Q: An aspartate in one of the target's loops meets both chains of the starting antibody Fv. The target is a TUG ubiquitin-like domain-containing protein from Onchocercidae, possibly just one domain of it.

Target sequence: MNSVTVICPNSRRCVVKVTPSTQLRKILEEACLKQGFDISTHHLKHQNHTLDLALPFRLTGLPNNATVEMVQSTNVVGGVPVQIHIALQVCL

Starting Fv: VH: EVKLQQSGAELVKPGASVKLSCTASGFTLTDPYLHWVKQRPGQGLEWIGRIDPGNGNTKYDPKFQGKATITVDMYSNIAYLRLTSLTSEDTAVYYCGRPDSDSRSILWGAGTTVTVSS VL: DIELTQSPSSVPVTLGESVSISCRSSTSPYNPYYLTVVYWFLQRPGQSPQLLIYYDTNRASGVSDRFSGSGSGTDFTLRISRVEAGDFGVYYCLQQYGGLATFGSGTKLEIK

Modelled complex:
């Protein structure tokens, strides 16, 4: 019984049930649906590393019950990305 | 029961402006996002733009940049679409819509008809 | 910048047949940090649009399993199994990218 906790930009938390085959995209989908964020402008990070949304959970190296961060994606202008990071909330 | 109640039909002259309203009932316009969509007579749907009610941030299709302004009054729970410099191309039905509470469906208004006639 | 072309623009269908409707994006560059997602809507005469499919393949609440979405990249398909009388109307795809959205040109499903 595995889950991933997603910390959203507004510091709200969303717990998503996962299996080893669950794609990370589905974790982002569920968090965006429940918290009302636009999936086309957000992505997932863990410990300062951007997660590949195409990977299944088992291939990510994430621990069981991992906490990941939903971050607003930067727009690409002229091929130079501008990234906006929202301050992390310490989860307890 | 949740619903979006849109204002009544508008008959306006070219060059004028109009402000359409979309009132939320049964919920508060606190969740992102609220969208506006245009449909000309006998034609398809066009996305105008959206607003995040929590911070007032908007995004527009480039076609509507400068034509449309989306706002929300959180106190009155009303979203607005302002259209300026009206022409015959602006004659259409305008819908407001938002994801419902779990975002697995869309709550739509019934639409407001705007007719621009010289 | 993005244009969505639906085909066919109109399709006459006999009740009980299955039909597929295509939606093609003019561009949809892959980006693992920015998802591009497609929605499908049905607009029946005189009504507001009804969401059928969200995030490419997921059925909206209350939508029959006769409807299925598929595709990726620039090509997306809505399949309707065993067409019923309530399925006639105009179908639209909508692509969402970078917080913007674009409707497809529409496909009218009509009784043959």
């Amino acid at each position: 019984m595995n889950s991933v906790t997603v910390i959203c930009p507004n510091s709200r938390r969303c717990v998503v049930k996962v299996t080893p085959s669950t794609q990370l995209r589905k974790i982002l989908e569920e968090a965006c649906l429940k918290q009302g964020f636009d999936i086309s402008t957000h992505h997932l990070k863990h410990q300062n590393h951007t997660l590949d949304l195409a990977l299944p959970f088992r291939l990510t190296g994430l621990p069981n019950n991992a906490t990941v961060e939903m971050v607003q994606s930067t727009n690409v202008v002229g091929g130079v990305p501008v990234q906006i990071h929202i301050a992390l909330q310490v989860c307890l | 029961e949740v619903k979006l109640q849109q204002s009544g039909a508008e008959l306006v002259k070219p060059g004028a402006s109009v402000k359409l309203s979309c009132t939320a009932s049964g919920f508060t316009l606190t969740d992102p996002y609220l969208h506006w969509v245009k449909q000309r007579p006998g034609q398809g749907l066009e996305w105008i733009g959206r607003i995040d009610p929590g911070n007032g941030n908007t995004k527009y299709d480039p076609k509507f940049q400068g034509k449309a302004t989306i706002t929300v009054d959180m106190y009155s729970n009303i979203a607005y679409l302002r259209l300026t410099s009206l022409t015959s191309e602006d004659t259409a039905v305008y819908y407001c819509g938002r994801p419902d509470s779990d975002s697995r469906s869309i709550l739509w208004g019934a639409g407001t008809t705007v007719t621009v006639s010289s | 910048d993005i244009e969505l072309t639906q085909s066919p623009s109109s399709v006459p269908v006999t009740l009980g047949e299955s039909v597929s409707i295509s939606c093609r994006s003019s561009t949809s560059p892959y980006n693992p940090y920015y998802l591009t997602v497609v929605y499908w809507f049905l607009q029946r005469p005189g009504q507001s649009p009804q969401l059928l499919i969200y995030y490419d393949t997921n059925r909206a609440s209350g939508v029959s399993d006769r409807f299925s979405g598929s595709g990726s990249g620039t090509d997306f398909t809505l399949r309707i199994s065993r067409v019923e009388a309530g399925d006639f109307g105009v179908y639209y795809c909508l692509q969402q990218y970078g917080g913007l959205a674009t409707f497809g040109s529409g496909t009218k499903l009509e009784i043959k």

How does the Fv sit?

A: The structures here are predictions, and the outcomes come from scoring their interfaces, not from measurement. Numbering is sequential along each chain. That aspartate, D38, pairs with heavy R50, hydrogen-bonds to light Q96 and touches heavy Y33. Heavy CDR-H3 and light CDR-L2 meet the target helix spanning R25 to Q35, while light CDR-L1 and CDR-L3 lie against loops.

Q: What happens with light L35Y in CDR-L1 and light Y55Q in CDR-L2?

A: The mutant ranks far lower. Light L35 normally rests against target R25, I39 and L53, while light Y55 covers E29, L33 and I39 and hydrogen-bonds to R25 through the backbone. No reliable pose emerges, but both mutations plausibly disturb packing around I39.

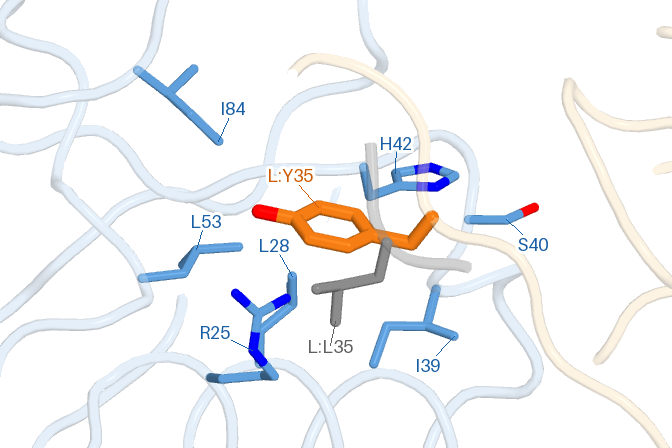
Light L35Y near target R25, I39 and L53, with the old side chain gray, the new one orange and the target's residues blue. Only one of the repeated predictions is pictured each time, with dashes for its possible hydrogen bonds; the text counts only contacts that most of the models share.

Q: And light L35Y with heavy R104Y in CDR-H3 and light Q96H in CDR-L3?

A: That is a large predicted loss. Tyrosine cannot reproduce heavy R104's salt bridge to target E30, and histidine may not preserve light Q96's hydrogen bond to D38. The placement is too uncertain to separate the effects.

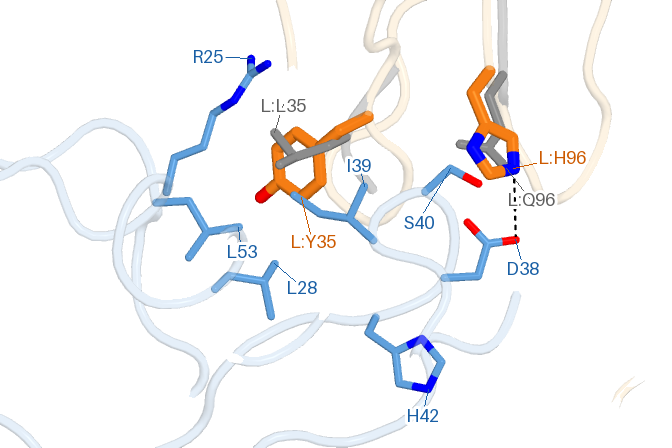
Light L35Y and Q96H near target D38, I39, S40 and L53.

Q: What about light L35Y with heavy T58A in CDR-H2 and heavy D102E in CDR-H3?

A: It underperforms in silico. The heavy positions have little or no target contact either way. Light Y35 still touches R25 and L53 but loses I39, and light Y55's hydrogen bond to R25 disappears, suggesting the ring fits less well than leucine.

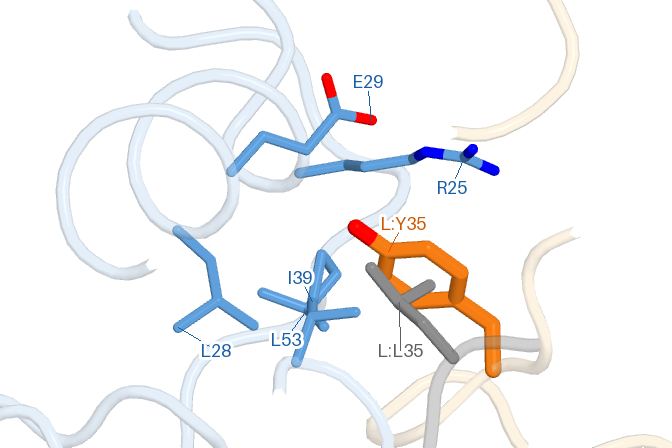
Light L35Y near target R25, I39 and L53.

Q: How do light Y34W in CDR-L1 and light Y97W in CDR-L3 fare?

A: They rank about level, so the starting Fv remains the working design. Light Y34 touches target S73 and hydrogen-bonds to the T74 and N75 backbone; tryptophan trades this for packing against N75, V76 and P81. Either ring at light 97 only grazes S40.

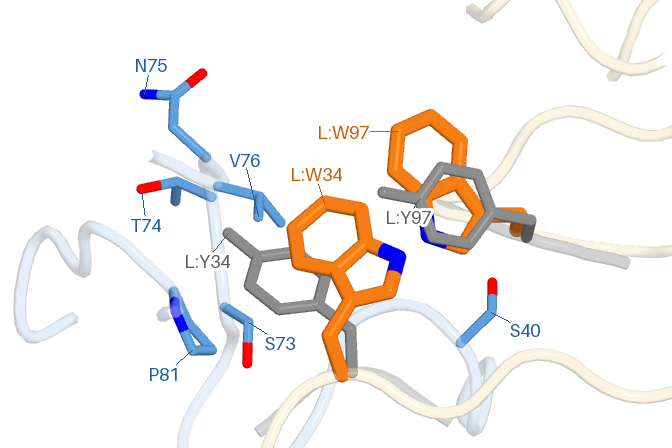
Light Y34W and Y97W near target S40, S73, N75 and V76.

Q: What follows from heavy Y33V in CDR-H1 and heavy K59L in CDR-H2?

A: Predicted affinity is much lower, with no dependable pose. Heavy Y33 lies against target D38, whereas heavy K59 has no stable contact, so losing the ring is the likelier cause.

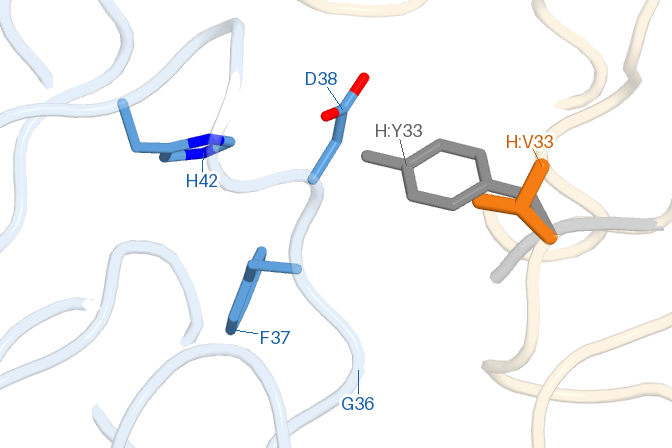
Heavy Y33V, overlaid on the earlier pose, near target G36 and D38.

Q: Suppose heavy S103R in CDR-H3 joins light Y97F?

A: The pair ranks higher and becomes the working design. Heavy S103 touches target L33 and hydrogen-bonds to its backbone. Arginine keeps both contacts, adds a bond to the K34 backbone and reaches G36; its long, hydrogen-donating side chain may suit the carbonyls exposed at the helix end. Light F97 also gains contact with P81, so either mutation may contribute.

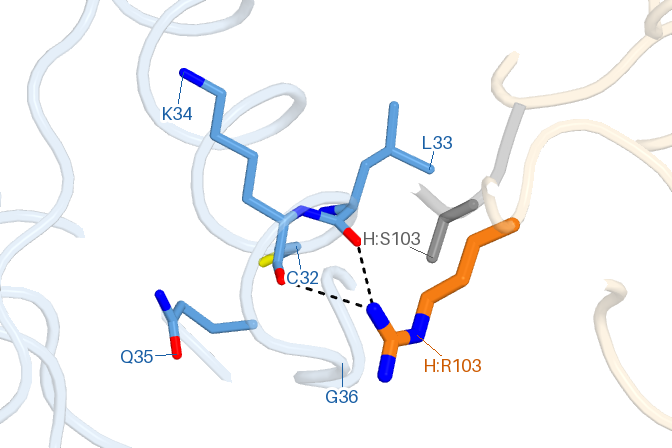
Heavy S103R near target L33, K34 and G36.

Q: How about heavy Y33F with light P32T and Y34H, both in CDR-L1?

A: This predicted gain is carried forward whole. Where proline barely reaches the target, light T32 hydrogen-bonds to D52, pairs backbones with L53 and touches A54. Threonine supplies a hydroxyl and a backbone NH, both absent from proline. Light H34 gives up tyrosine's bond to N75 for one to S73 and lies against H43. Heavy F33 retains the D38 contact.

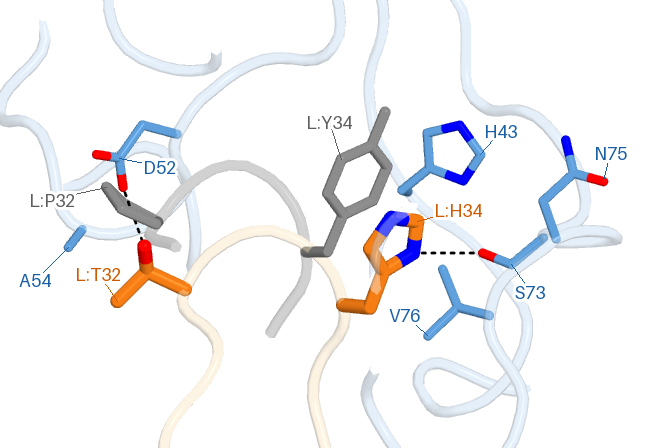
Light Y34H and P32T near target H43, D52, A54 and S73.

Q: What if heavy F33Y comes with light D56E in CDR-L2 and light G99L in CDR-L3?

A: The result is far inferior by the score, and its pose is uncertain. Tyrosine at heavy 33 already fits against D38 in earlier designs, which points toward the light mutations. Glutamate could misalign light D56's salt bridge to target R25, and leucine could crowd light G99's backbone bond to S40.

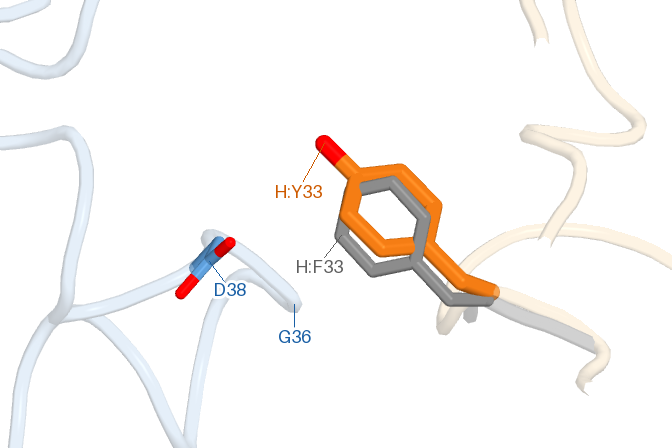
Heavy F33Y, overlaid on the earlier pose, near target G36 and D38.

Q: And heavy R104Y with light T32K and H34Y?

A: This mutant ranks lower. Heavy Y104 touches target L33 instead of pairing with E30, and heavy R103 loses hold of L33. Light K32 touches D52 without threonine's hydrogen bonds, while light Y34 rests on S73 and V76, giving up H43 and the S73 bond. These lost polar contacts probably outweigh the new packing.

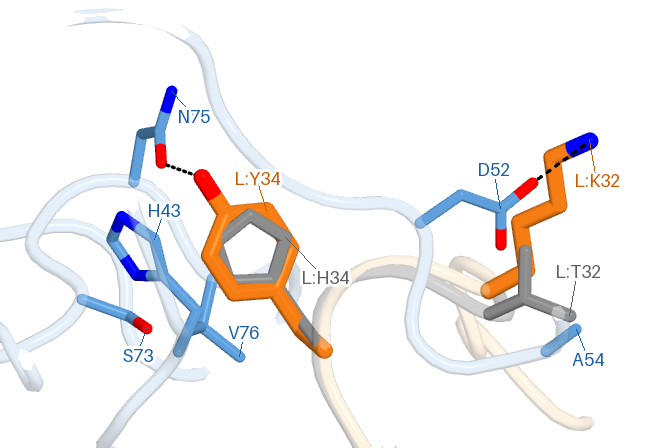
Light H34Y and T32K near target H43, D52, S73 and V76.

Q: What do light L35R and the framework mutation light Y54F do?

A: They bring a large predicted loss. Light F54 keeps tyrosine's contact with target L33. Light R35 still touches I39 and L53 but swaps R25 for S40, the pose moves, and light T32 loses its contacts with D52 through A54. A positive charge may be ill suited to this largely hydrophobic spot near R25.

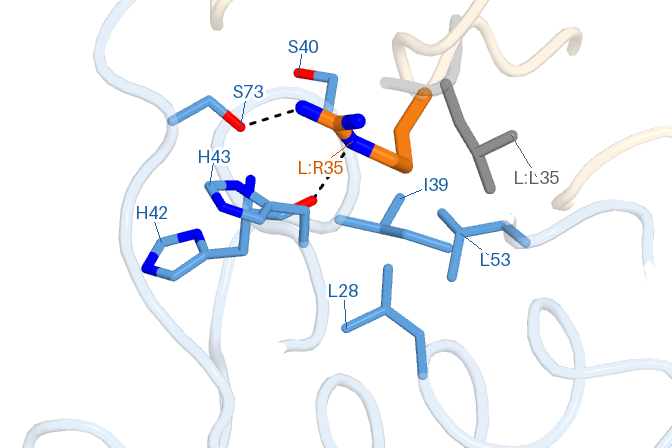
Light L35R near target I39, S40 and L53.

Q: How does light Y55W fare with light N31Q and Y33L in CDR-L1?

A: Predicted affinity is lower. Light W55 keeps tyrosine's contacts, and light Q31 loses only a faint brush with target P81. Light Y33, however, lies along T50, L51 and D52, whereas leucine touches L92 instead. The Fv shifts, and although heavy R104 gains L33, light T32 loses its grip. The ring at light 33 may help seat CDR-L1.

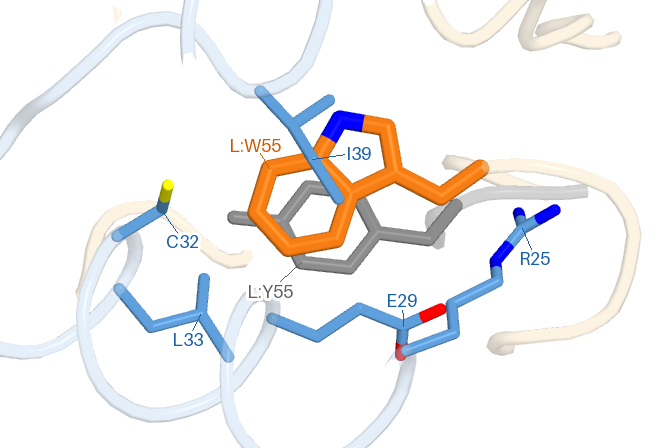
Light Y55W near target R25, E29, L33 and I39.

Q: What about heavy P32S in CDR-H1, heavy K59A and light F97M?

A: The trio outperforms the working design in silico and replaces it. Heavy A59 touches target V77, where lysine has no stable contact; light L100 also reaches V77, and light G98 pairs backbones with it. The small nonpolar alanine may make room for that loop. Light M97 leaves phenylalanine's contact with G79 and just skims S40, while heavy 32 stays off the target. No mutation can be credited alone.

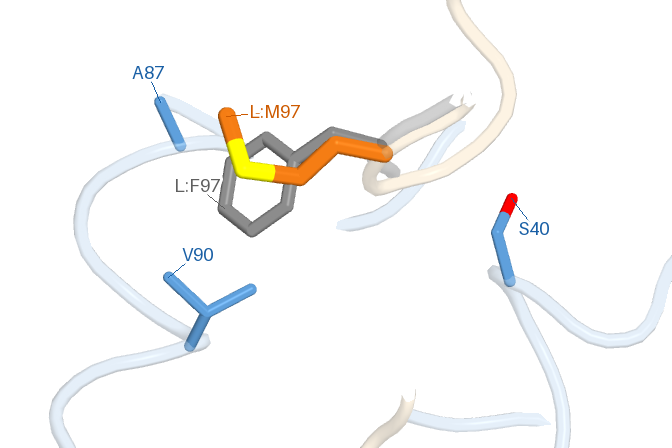
Light F97M near target S40, A87 and V90, with the old binder overlaid on the new pose.

Q: And light D56Y, M97R and G99E together?

A: They rank far lower, with no trustworthy pose. Tyrosine removes the charge that pairs light 56 with target R25, and glutamate adds bulk where light G99's backbone meets S40. Light M97 has little contact to lose.

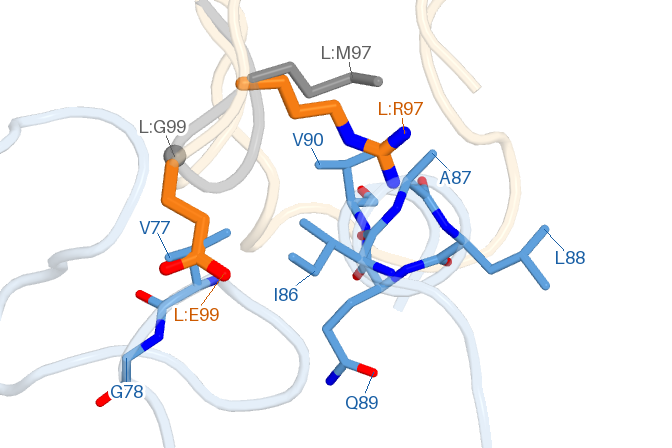
Light G99E and M97R, overlaid on the earlier pose, near target V77 and I86 through V90.

Q: What comes of heavy F33M with light Y33F and L35N?

A: The mutant underperforms heavily in silico and has no clear placement. It removes the heavy ring beside target D38 and the hydroxyl of the light ring along T50 through D52. It also puts a polar amide where leucine meets I39 and L53, probably a poor match.

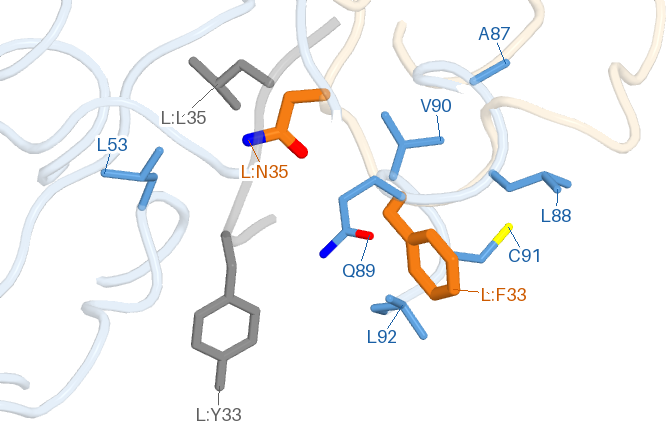
Light L35N and Y33F, overlaid on the earlier pose, near target L53 and A87 through L92.

Q: How do heavy R103M, light Y33W and light G98F in CDR-L3 compare?

A: Predicted affinity is far lower, and the pose is unresolved. Methionine cannot supply arginine's hydrogen bonds to the target L33 and K34 backbone. Tryptophan enlarges the ring along T50 through D52, and phenylalanine may obstruct light G98's backbone pairing with S40 and V77.

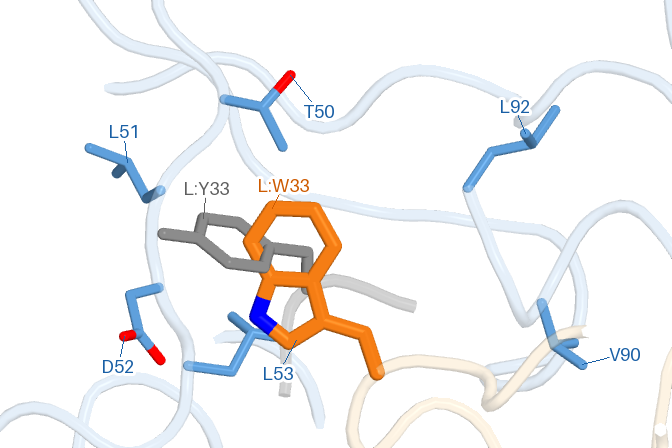
Light Y33W, overlaid on the earlier pose, near target T50, L51 and D52.

Q: What about light L35I, Y54S and G98Y?

A: These are far inferior by the score, with no reliable geometry. Isoleucine changes the shape presented to target I39 and L53, serine removes the ring against L33, and tyrosine replaces a glycine close to the target backbone. Any of them could be responsible.

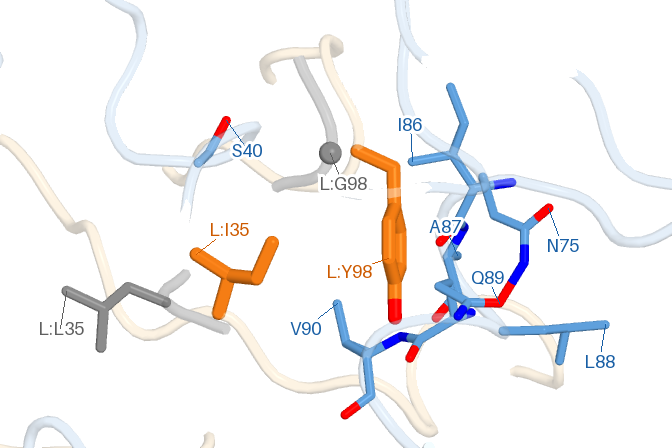
Light L35I and G98Y, overlaid on the earlier pose, near target S40, N75 and I86 through V90.

Q: And heavy T58H with light Y55K and G99N?

A: The predicted loss is large, and no convincing pose forms. Heavy T58 hardly touches target V77, so the light mutations seem likelier causes. Lysine replaces the ring covering E29, L33 and I39, and asparagine may crowd the backbone contact with S40.

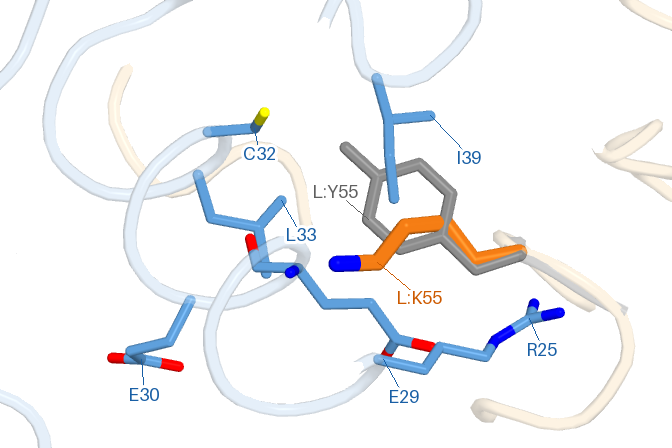
Light Y55K, overlaid on the earlier pose, near target R25, E29, L33 and I39.

Q: Which design comes out best?

A: It carries heavy P32S, Y33F, K59A and S103R with light P32T, Y34H and Y97M. It ranks far higher than the start, and its predicted interface is confident.

Final Fv: VH: EVKLQQSGAELVKPGASVKLSCTASGFTLTDSFLHWVKQRPGQGLEWIGRIDPGNGNTAYDPKFQGKATITVDMYSNIAYLRLTSLTSEDTAVYYCGRPDSDRRSILWGAGTTVTVSS VL: DIELTQSPSSVPVTLGESVSISCRSSTSPYNTYHLTVVYWFLQRPGQSPQLLIYYDTNRASGVSDRFSGSGSGTDFTLRISRVEAGDFGVYYCLQQMGGLATFGSGTKLEIK

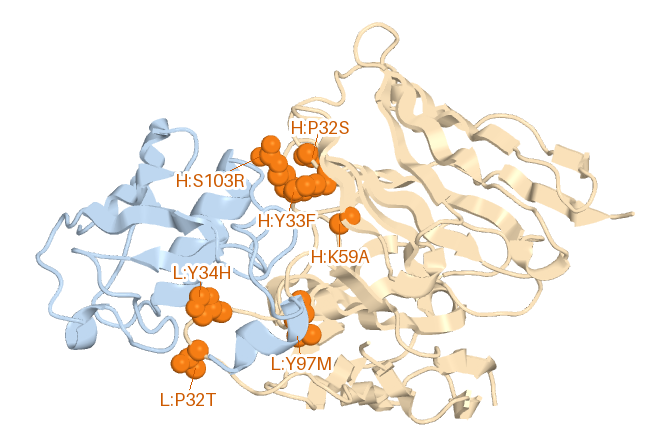
The final complex, with the target pale blue, the binder pale orange and side chains that differ from the start as orange spheres.

Q: What does this target want from a binder?

A: The predictions favor a nonpolar center, with leucine at light 35 and aromatic rings at light 54 and 55 covering target L33, I39 and L53. Around it they favor complementary charges: light D56 for R25, heavy R104 for E30 and heavy R50 for D38, which also meets light Q96 and a ring at heavy 33.

At the edges, they favor heavy R103 donating hydrogen bonds to the helix end, light T32 and Y33 along the T50 to A54 loop, light H34 beside H43 and S73, and a small heavy A59 beside V77.

They disfavor replacing light L35, removing the salt bridges, or adding side chains at light G98 and G99. Since every mutant combines mutations, these preferences are inferences from groups of changes.